Student: The target is a putative bacterial pterin-4-alpha-carbinolamine dehydratase: MANKLSNDEIQAGLRALPGWSLVEGRIEKVFSFGTYADGVAFAVKVAMAAEKADHHPDSLEILWGKVKVAYVTHSAGGVTKLDLEQAAKVDTLA

The starting binder is an antibody Fv, with heavy (HC) and light (LC) chains each numbered sequentially: VH: EVQLVQSGAEVKKPGSSVKVSCKASGYTSTPYRASWVRQAPGQGLEWMGEIISIIDLTYYAQKFQGRVTITADESTSTAYMELSSLRSEDTAVYYCAREDLSSDPSITYWGQGTLVTVSS VL: NFMLTQPHSVSESPGKTVTISCTRSSGSISSNDVQWYQQRPGSAPTTVIYRNNERPSGVPDRFSGSIDSSSNSASLTISGLKTEDEADYYCQSRDGTPSSGVFGGGTKLTVL

Computed backbone of the complex, before any changes:
Amino acid sequence: MANKLSNDEIQAGLRALPGWSLVEGRIEKVFSFGTYADGVAFAVKVAMAAEKADHHPDSLEILWGKVKVAYVTHSAGGVTKLDLEQAAKVDTLA
Amino acid sequence: EVQLVQSGAEVKKPGSSVKVSCKASGYTSTPYRASWVRQAPGQGLEWMGEIISIIDLTYYAQKFQGRVTITADESTSTAYMELSSLRSEDTAVYYCAREDLSSDPSITYWGQGTLVTVSS
Amino acid sequence: NFMLTQPHSVSESPGKTVTISCTRSSGSISSNDVQWYQQRPGSAPTTVIYRNNERPSGVPDRFSGSIDSSSNSASLTISGLKTEDEADYYCQSRDGTPSSGVFGGGTKLTVL
């Protein structure tokens, strides 16, 4: 069971995850793509990895040429190690 | 102040494996990046890979992909690097380098190095 | 994927100032923090500069680091050279993406 991280612990994890930031209690990153279709394909990869890990983004937004991914662990009341682990996995899918 | 102590020198035959340890003394359980860097005799520093402790994520240099495994044991504050299928070209001093990720600024601390000699 | 190029050697007299360059081959030197390590013969490296221009506790203020975006390079400057500064110096750029840490080839500093 993952425990809620302190703000200092979250920031330490984010130092290892370029482009991810703490925004309104969630860790978030925006990914850019040359076409809308490439963004959709990326979002599907994120969704499938989330199913395999049994830990899903709080939001997964497909925008024009961009995809925004956000993680938080609602059962813990905040960001946990699982959120940071999935963020790192998502980076490998881009 | 973090001090890193690595396991002792090893002599290995080609085709075998080696596992080098790197223990932080006085370390508290804080997130860190542990990198493994080697230096062949008379040569420069060569990055092999790293582990990021809080997210348990590893990255390996392409040259070593498939032969290197980097792990960490948080209960003992010890990182490990295992290199398999050893060749004479793997003779080098192997360093661990750790960066504390709990605060800013972050300083890299180096272990004393572990000589691994691969000879037939 | 990029390389960091350093001069093979530099030399200078005690009391003088030396600058060791570290030029990035592709992408911007400013994209990632640059570290500098000192390695005396037979010893492990030690950090003398991190985050481009920060000094660890115990490193004299005569060591300084800088970034020059126009030449796409980082520099280590050592003023008031002492014979104890004779060592190999390596730059490193750390990309926070899942990519290798990149070291420069190293520079041998001789203090004559």

What is the site like?

Tutor: It is mostly helical. One stretch of the target offers E9, A12, G13, R15, A16 and L17, and another includes K81, L84, E85, D91 and T92. All structures and binding effects here are computed predictions, so experiments might disagree.

Student: The starting design is our baseline. It has no reliable pose, so the contacts of HC P31 in CDR-H1 are unknown. What does HC P31Y do?

Tutor: It is expected to enhance affinity and becomes the baseline. The tyrosine hydrogen-bonds to target E9 and rests against E9 and A12. Its ring and hydroxyl probably provide an anchor that proline cannot.

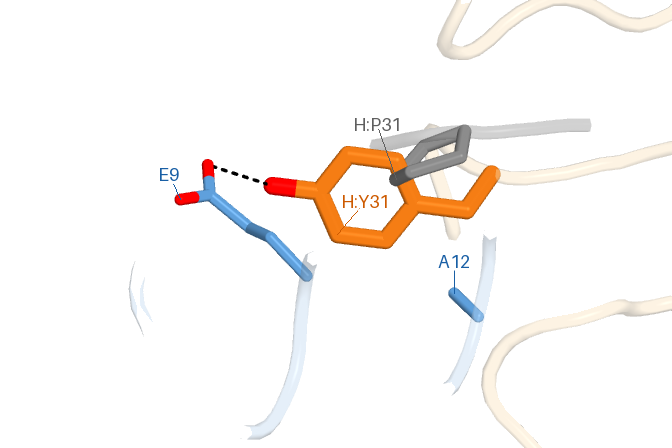
HC P31Y beside target E9 and A12, with the old side chain gray, the new one orange and target residues blue. Each close-up shows one of several predicted models, with close polar atoms joined by dashes; the text goes by what most predictions agree on, which may be fewer bonds.

Student: LC G96 in CDR-L3 grazes target D91. What about LC G96L?

Tutor: Predicted binding is sharply reduced, so glycine stays. The variant has no dependable pose. Perhaps the loop, as it sits in this baseline, cannot accommodate leucine.

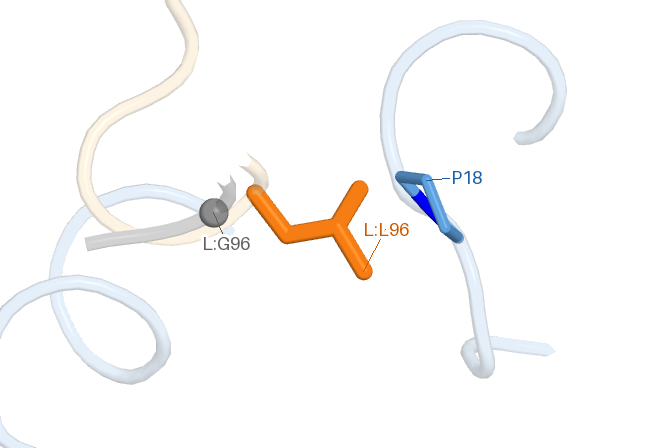
LC G96L with target P18.

Student: HC D104 in CDR-H3 just reaches target R15. How does HC D104E fare?

Tutor: Predicted binding is essentially unchanged, and the baseline stands. The longer glutamate lies against target R15 and forms a salt bridge, whose benefit may be offset by lost flexibility and hydration.

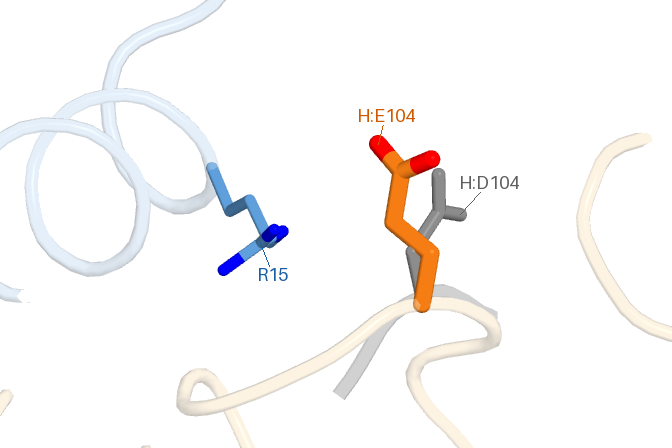
HC D104E with target R15.

Student: HC L101 in CDR-H3 packs against target A12 and R15, with a backbone hydrogen bond to R15. What happens with HC L101E?

Tutor: It is predicted to diminish binding greatly and is dropped. No convincing pose emerges. Despite the nearby arginine, this spot probably needs a nonpolar side chain more than a countercharge.

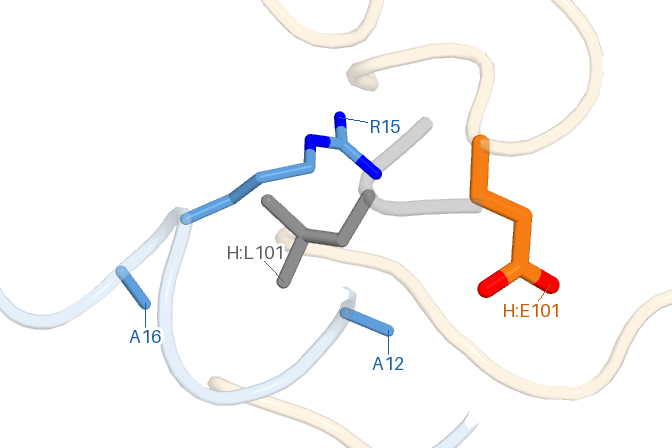
HC L101E with target A12, R15 and A16.

Student: And HC L101Q, replacing that same leucine with a neutral amide?

Tutor: This too is expected to reduce affinity severely, so leucine stays. The pose is again uncertain, which suggests that losing hydrophobic packing is costly even without adding a charge.

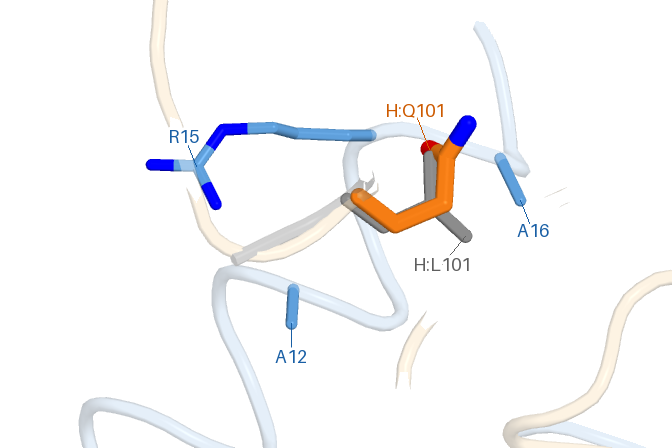
HC L101Q with target A12, R15 and A16.

Student: HC L57 in CDR-H2 leans on target E85. What does HC L57S do?

Tutor: Predicted binding is about the same, and the mutation is not kept. Serine makes no lasting contact, and HC I54 loses its packing against target E9. Both lost contacts seem dispensable.

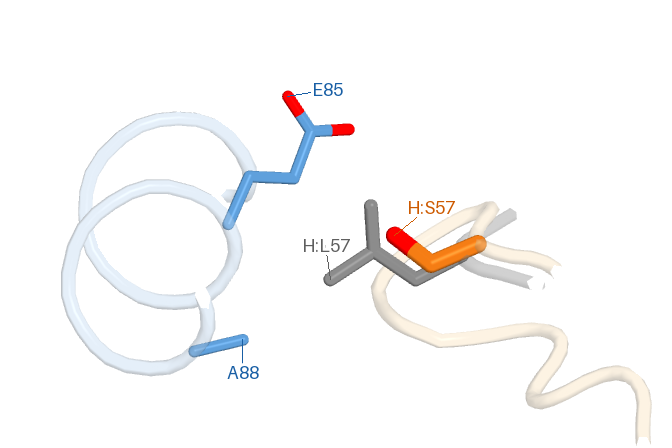
HC L57S with target E85 and A88.

Student: HC S102 in CDR-H3 brushes target A12 and R15. What about HC S102W?

Tutor: A large reduction in affinity is expected, so serine remains. The variant cannot be placed reliably, probably because the bulky indole has no room beside the target helix.

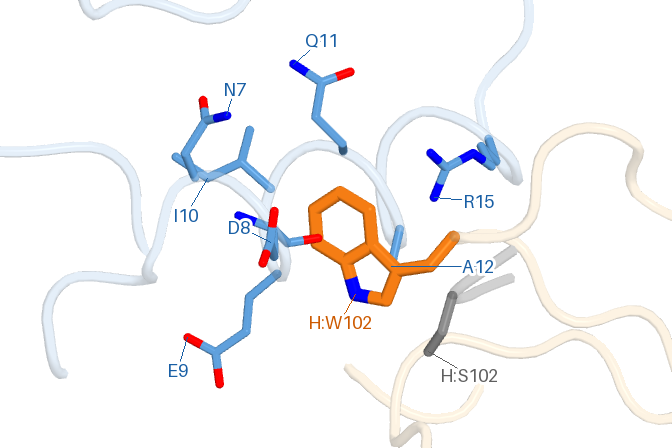
HC S102W laid onto the baseline's pose, with target N7 through A12 and R15.

Student: HC S53 in CDR-H2 has no consistent target contact. How does HC S53T fare?

Tutor: Predicted binding is improved, making this the baseline. Threonine lightly touches target K81. Elsewhere, HC S103 gains a backbone hydrogen bond to target R15, while HC I54 stops packing against target E9. The benefit may be indirect, with the branched side chain adjusting how the loops sit.

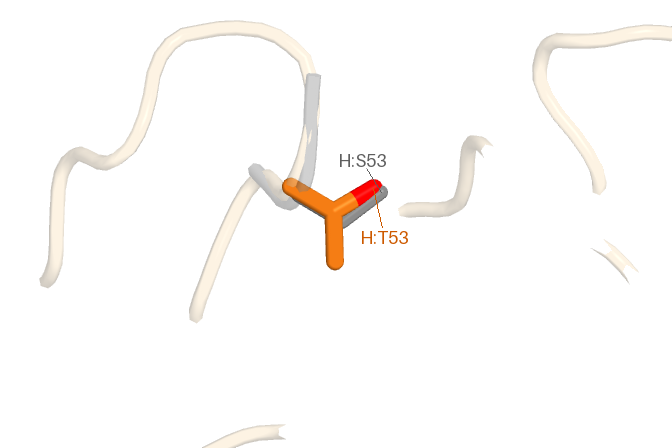
HC S53T, with no target residue close enough to draw.

Student: HC L101 still rests on target A12 and R15 and keeps its backbone hydrogen bond. What does HC L101K do?

Tutor: It is predicted to diminish binding drastically and is discarded. There is no trustworthy pose. Lysine likely spoils the nonpolar fit and brings a positive charge near target R15.

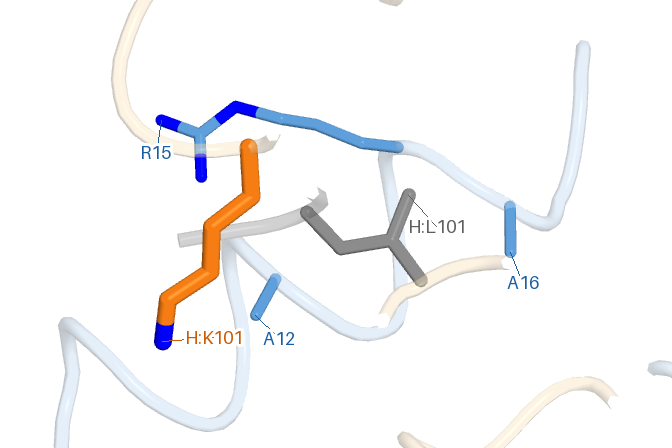
HC L101K laid onto the baseline's pose, with target A12, R15 and A16.

Student: And HC L101H, putting a ring in that leucine's place?

Tutor: Predicted binding is greatly reduced, and leucine is retained. Again no clear pose forms. A flat, polar imidazole apparently cannot stand in for a branched hydrocarbon.

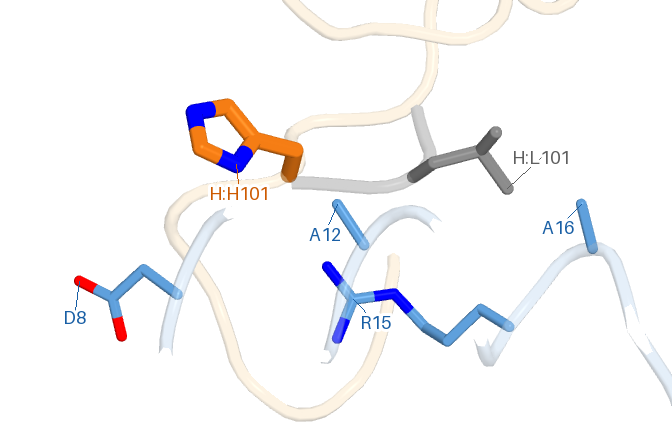
HC L101H with target D8, A12, R15 and A16.

Student: HC D104 still only skims target R15. What does HC D104E do on this baseline?

Tutor: It leaves predicted binding about level, so aspartate stays. The salt bridge to target R15 reappears, but seems to bring no net gain.

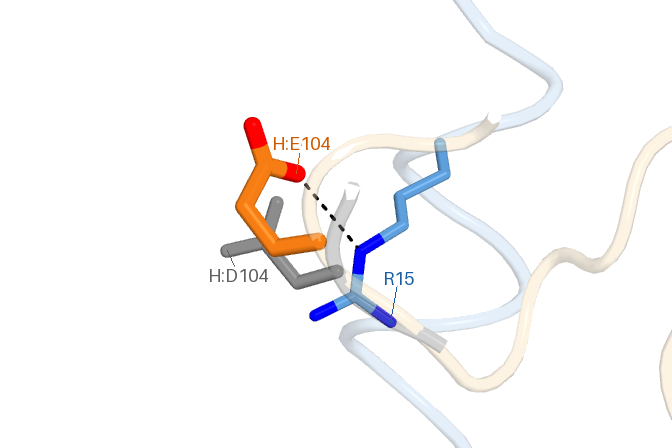
HC D104E beside target R15.

Student: HC Y31 hydrogen-bonds to target E9 and packs against E9 and A12. What about HC Y31R?

Tutor: That is expected to reduce affinity, and tyrosine is kept. The binder adopts a different pose, where arginine forms a salt bridge with target E9 and a hydrogen bond to the backbone of target K4. These apparently fail to compensate for the ring's packing.

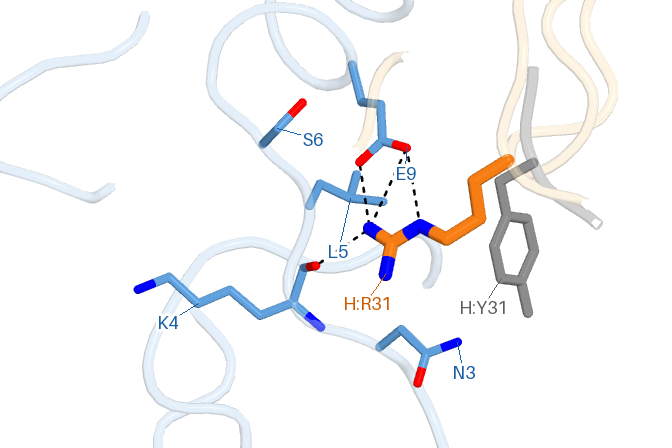
HC Y31R, with the old binder laid onto the new pose, near target N3, K4, L5, S6 and E9.

Student: LC G96 now has no persistent target contact. How does LC G96L fare here?

Tutor: This time it is predicted to boost binding, and it joins the baseline. Leucine packs against target D91, a contact that LC T97 gives up. Only HC S53T separates this variant from the earlier LC G96L variant, so threonine may seat the binder in a way that leaves room, though the contacts do not show how.

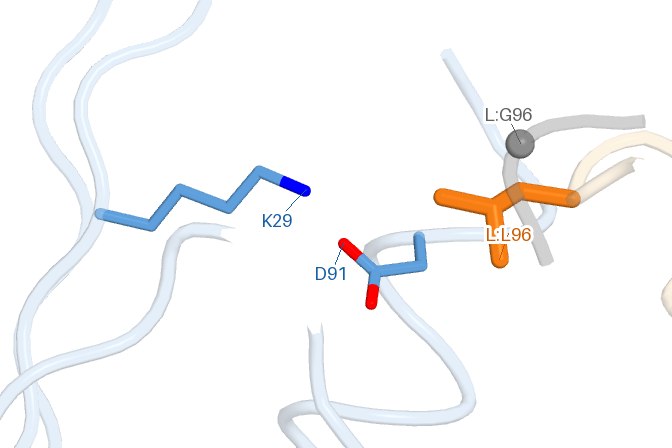
LC G96L with target K29 and D91.

Student: HC Y31 retains its contacts with target E9 and A12. What happens with HC Y31K?

Tutor: Predicted binding is reduced, so the baseline holds. Lysine lies against target A12 but does not engage E9, while LC L96 gains packing against target P18. As with arginine, a flexible cation seems a poor substitute for the aromatic ring.

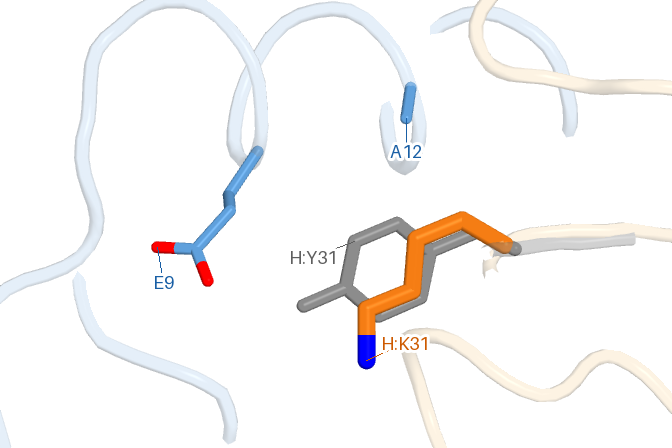
HC Y31K with target E9 and A12.

Student: HC R33 in CDR-H1 has glancing contact with target R15 and A16. What about HC R33K?

Tutor: The swap is predicted to diminish binding and is set aside. Lysine keeps the charge but makes no stable contact, so arginine's reach and hydrogen-bonding geometry probably matter.

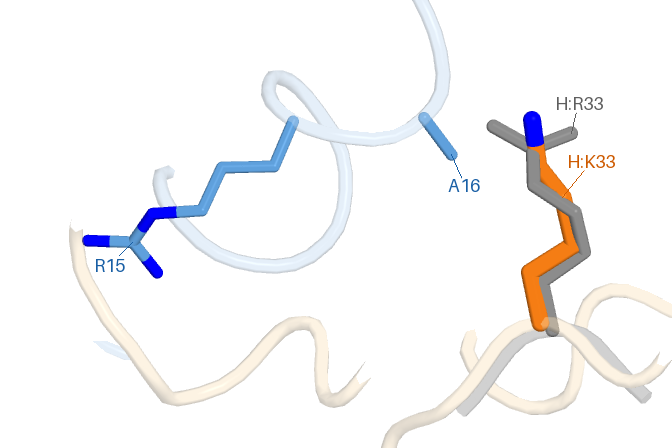
HC R33K with target R15 and A16.

Student: LC S99 in CDR-L3 makes no regular contact with the target. What does LC S99V do?

Tutor: It is expected to enhance affinity and is carried forward. Valine only grazes target T92, but HC I55 gains packing against target L17 and E85, while HC I52 loses its packing against target A16. A small shift across the interface may explain the gain.

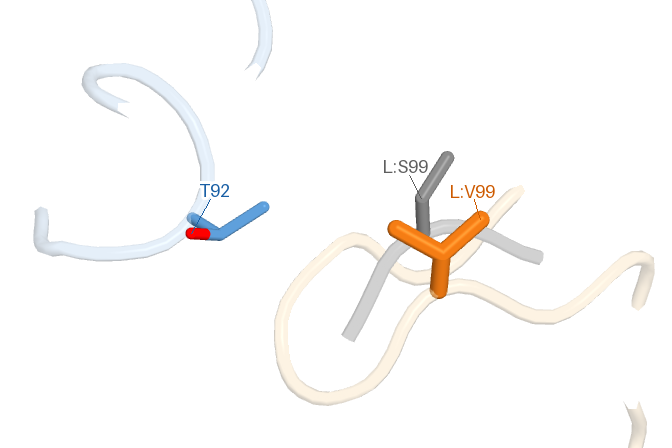
LC S99V with target T92.

Student: HC E99 in CDR-H3 lightly touches target R15. How does HC E99Q fare?

Tutor: Predicted binding is practically unchanged, and glutamate stays. Glutamine makes the same faint contact, suggesting that the charge contributes little.

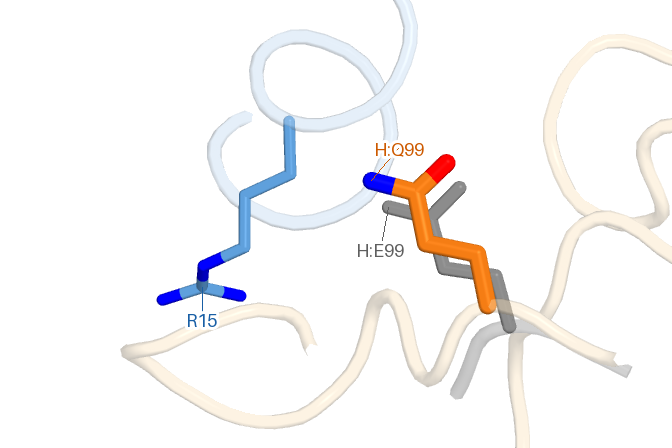
HC E99Q with target R15.

Student: LC N52 in CDR-L2 has no sustained target contact. What about LC N52D?

Tutor: No real change in affinity is expected, so asparagine remains. Aspartate also finds no partner, presumably lying too far from the target to matter.

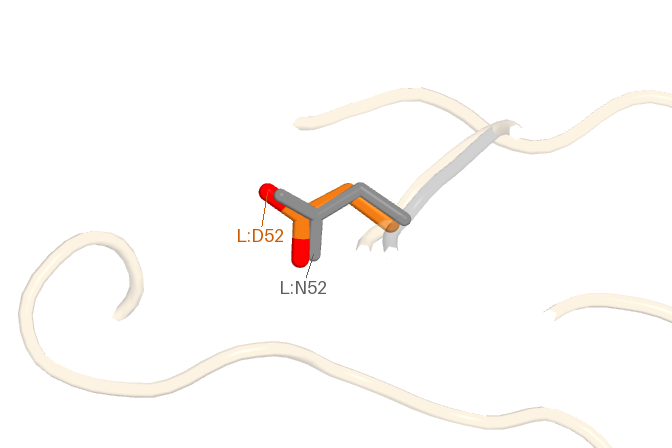
LC N52D, with no target residue near enough to draw.

Student: Which design comes out best overall?

Tutor: The one combining HC P31Y, HC S53T, LC G96L and LC S99V. Its predicted binding is greatly improved over the start, and its interface is modelled with confidence: VH: EVQLVQSGAEVKKPGSSVKVSCKASGYTSTYYRASWVRQAPGQGLEWMGEIITIIDLTYYAQKFQGRVTITADESTSTAYMELSSLRSEDTAVYYCAREDLSSDPSITYWGQGTLVTVSS VL: NFMLTQPHSVSESPGKTVTISCTRSSGSISSNDVQWYQQRPGSAPTTVIYRNNERPSGVPDRFSGSIDSSSNSASLTISGLKTEDEADYYCQSRDLTPVSGVFGGGTKLTVL

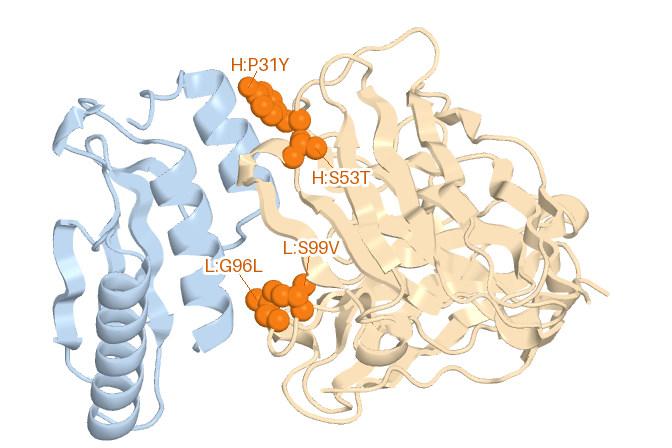
The whole final complex, with the target pale blue, the binder pale orange and side chains that differ from the start as orange spheres.

Student: So what does this target want from a binder?

Tutor: The predictions favor covering the helix around target A12 with tyrosine at HC 31, which also hydrogen-bonds to target E9, and leucine at HC 101, which packs against target A12, R15 and A16. HC L101 and HC S103 add backbone hydrogen bonds to target R15, and arginine at HC 33 reaches the backbone of target A16.

Nearby, HC I54 covers target G13, HC I55 meets target L17, L84 and E85, and HC D56 forms a salt bridge with target K81, although no variant tests these three positions. LC L96 and LC T97 rest on target D91 and T92, respectively. Small branched residues, threonine at HC 53 and valine at LC 99, seem to help indirectly, and leucine at LC 96 is favored only once that threonine is present.

The predictions argue against polar or charged residues at HC 101, great bulk at HC 102, cations at HC 31 and lysine at HC 33. They favor well-fitted packing over extra salt bridges to target E9 or R15.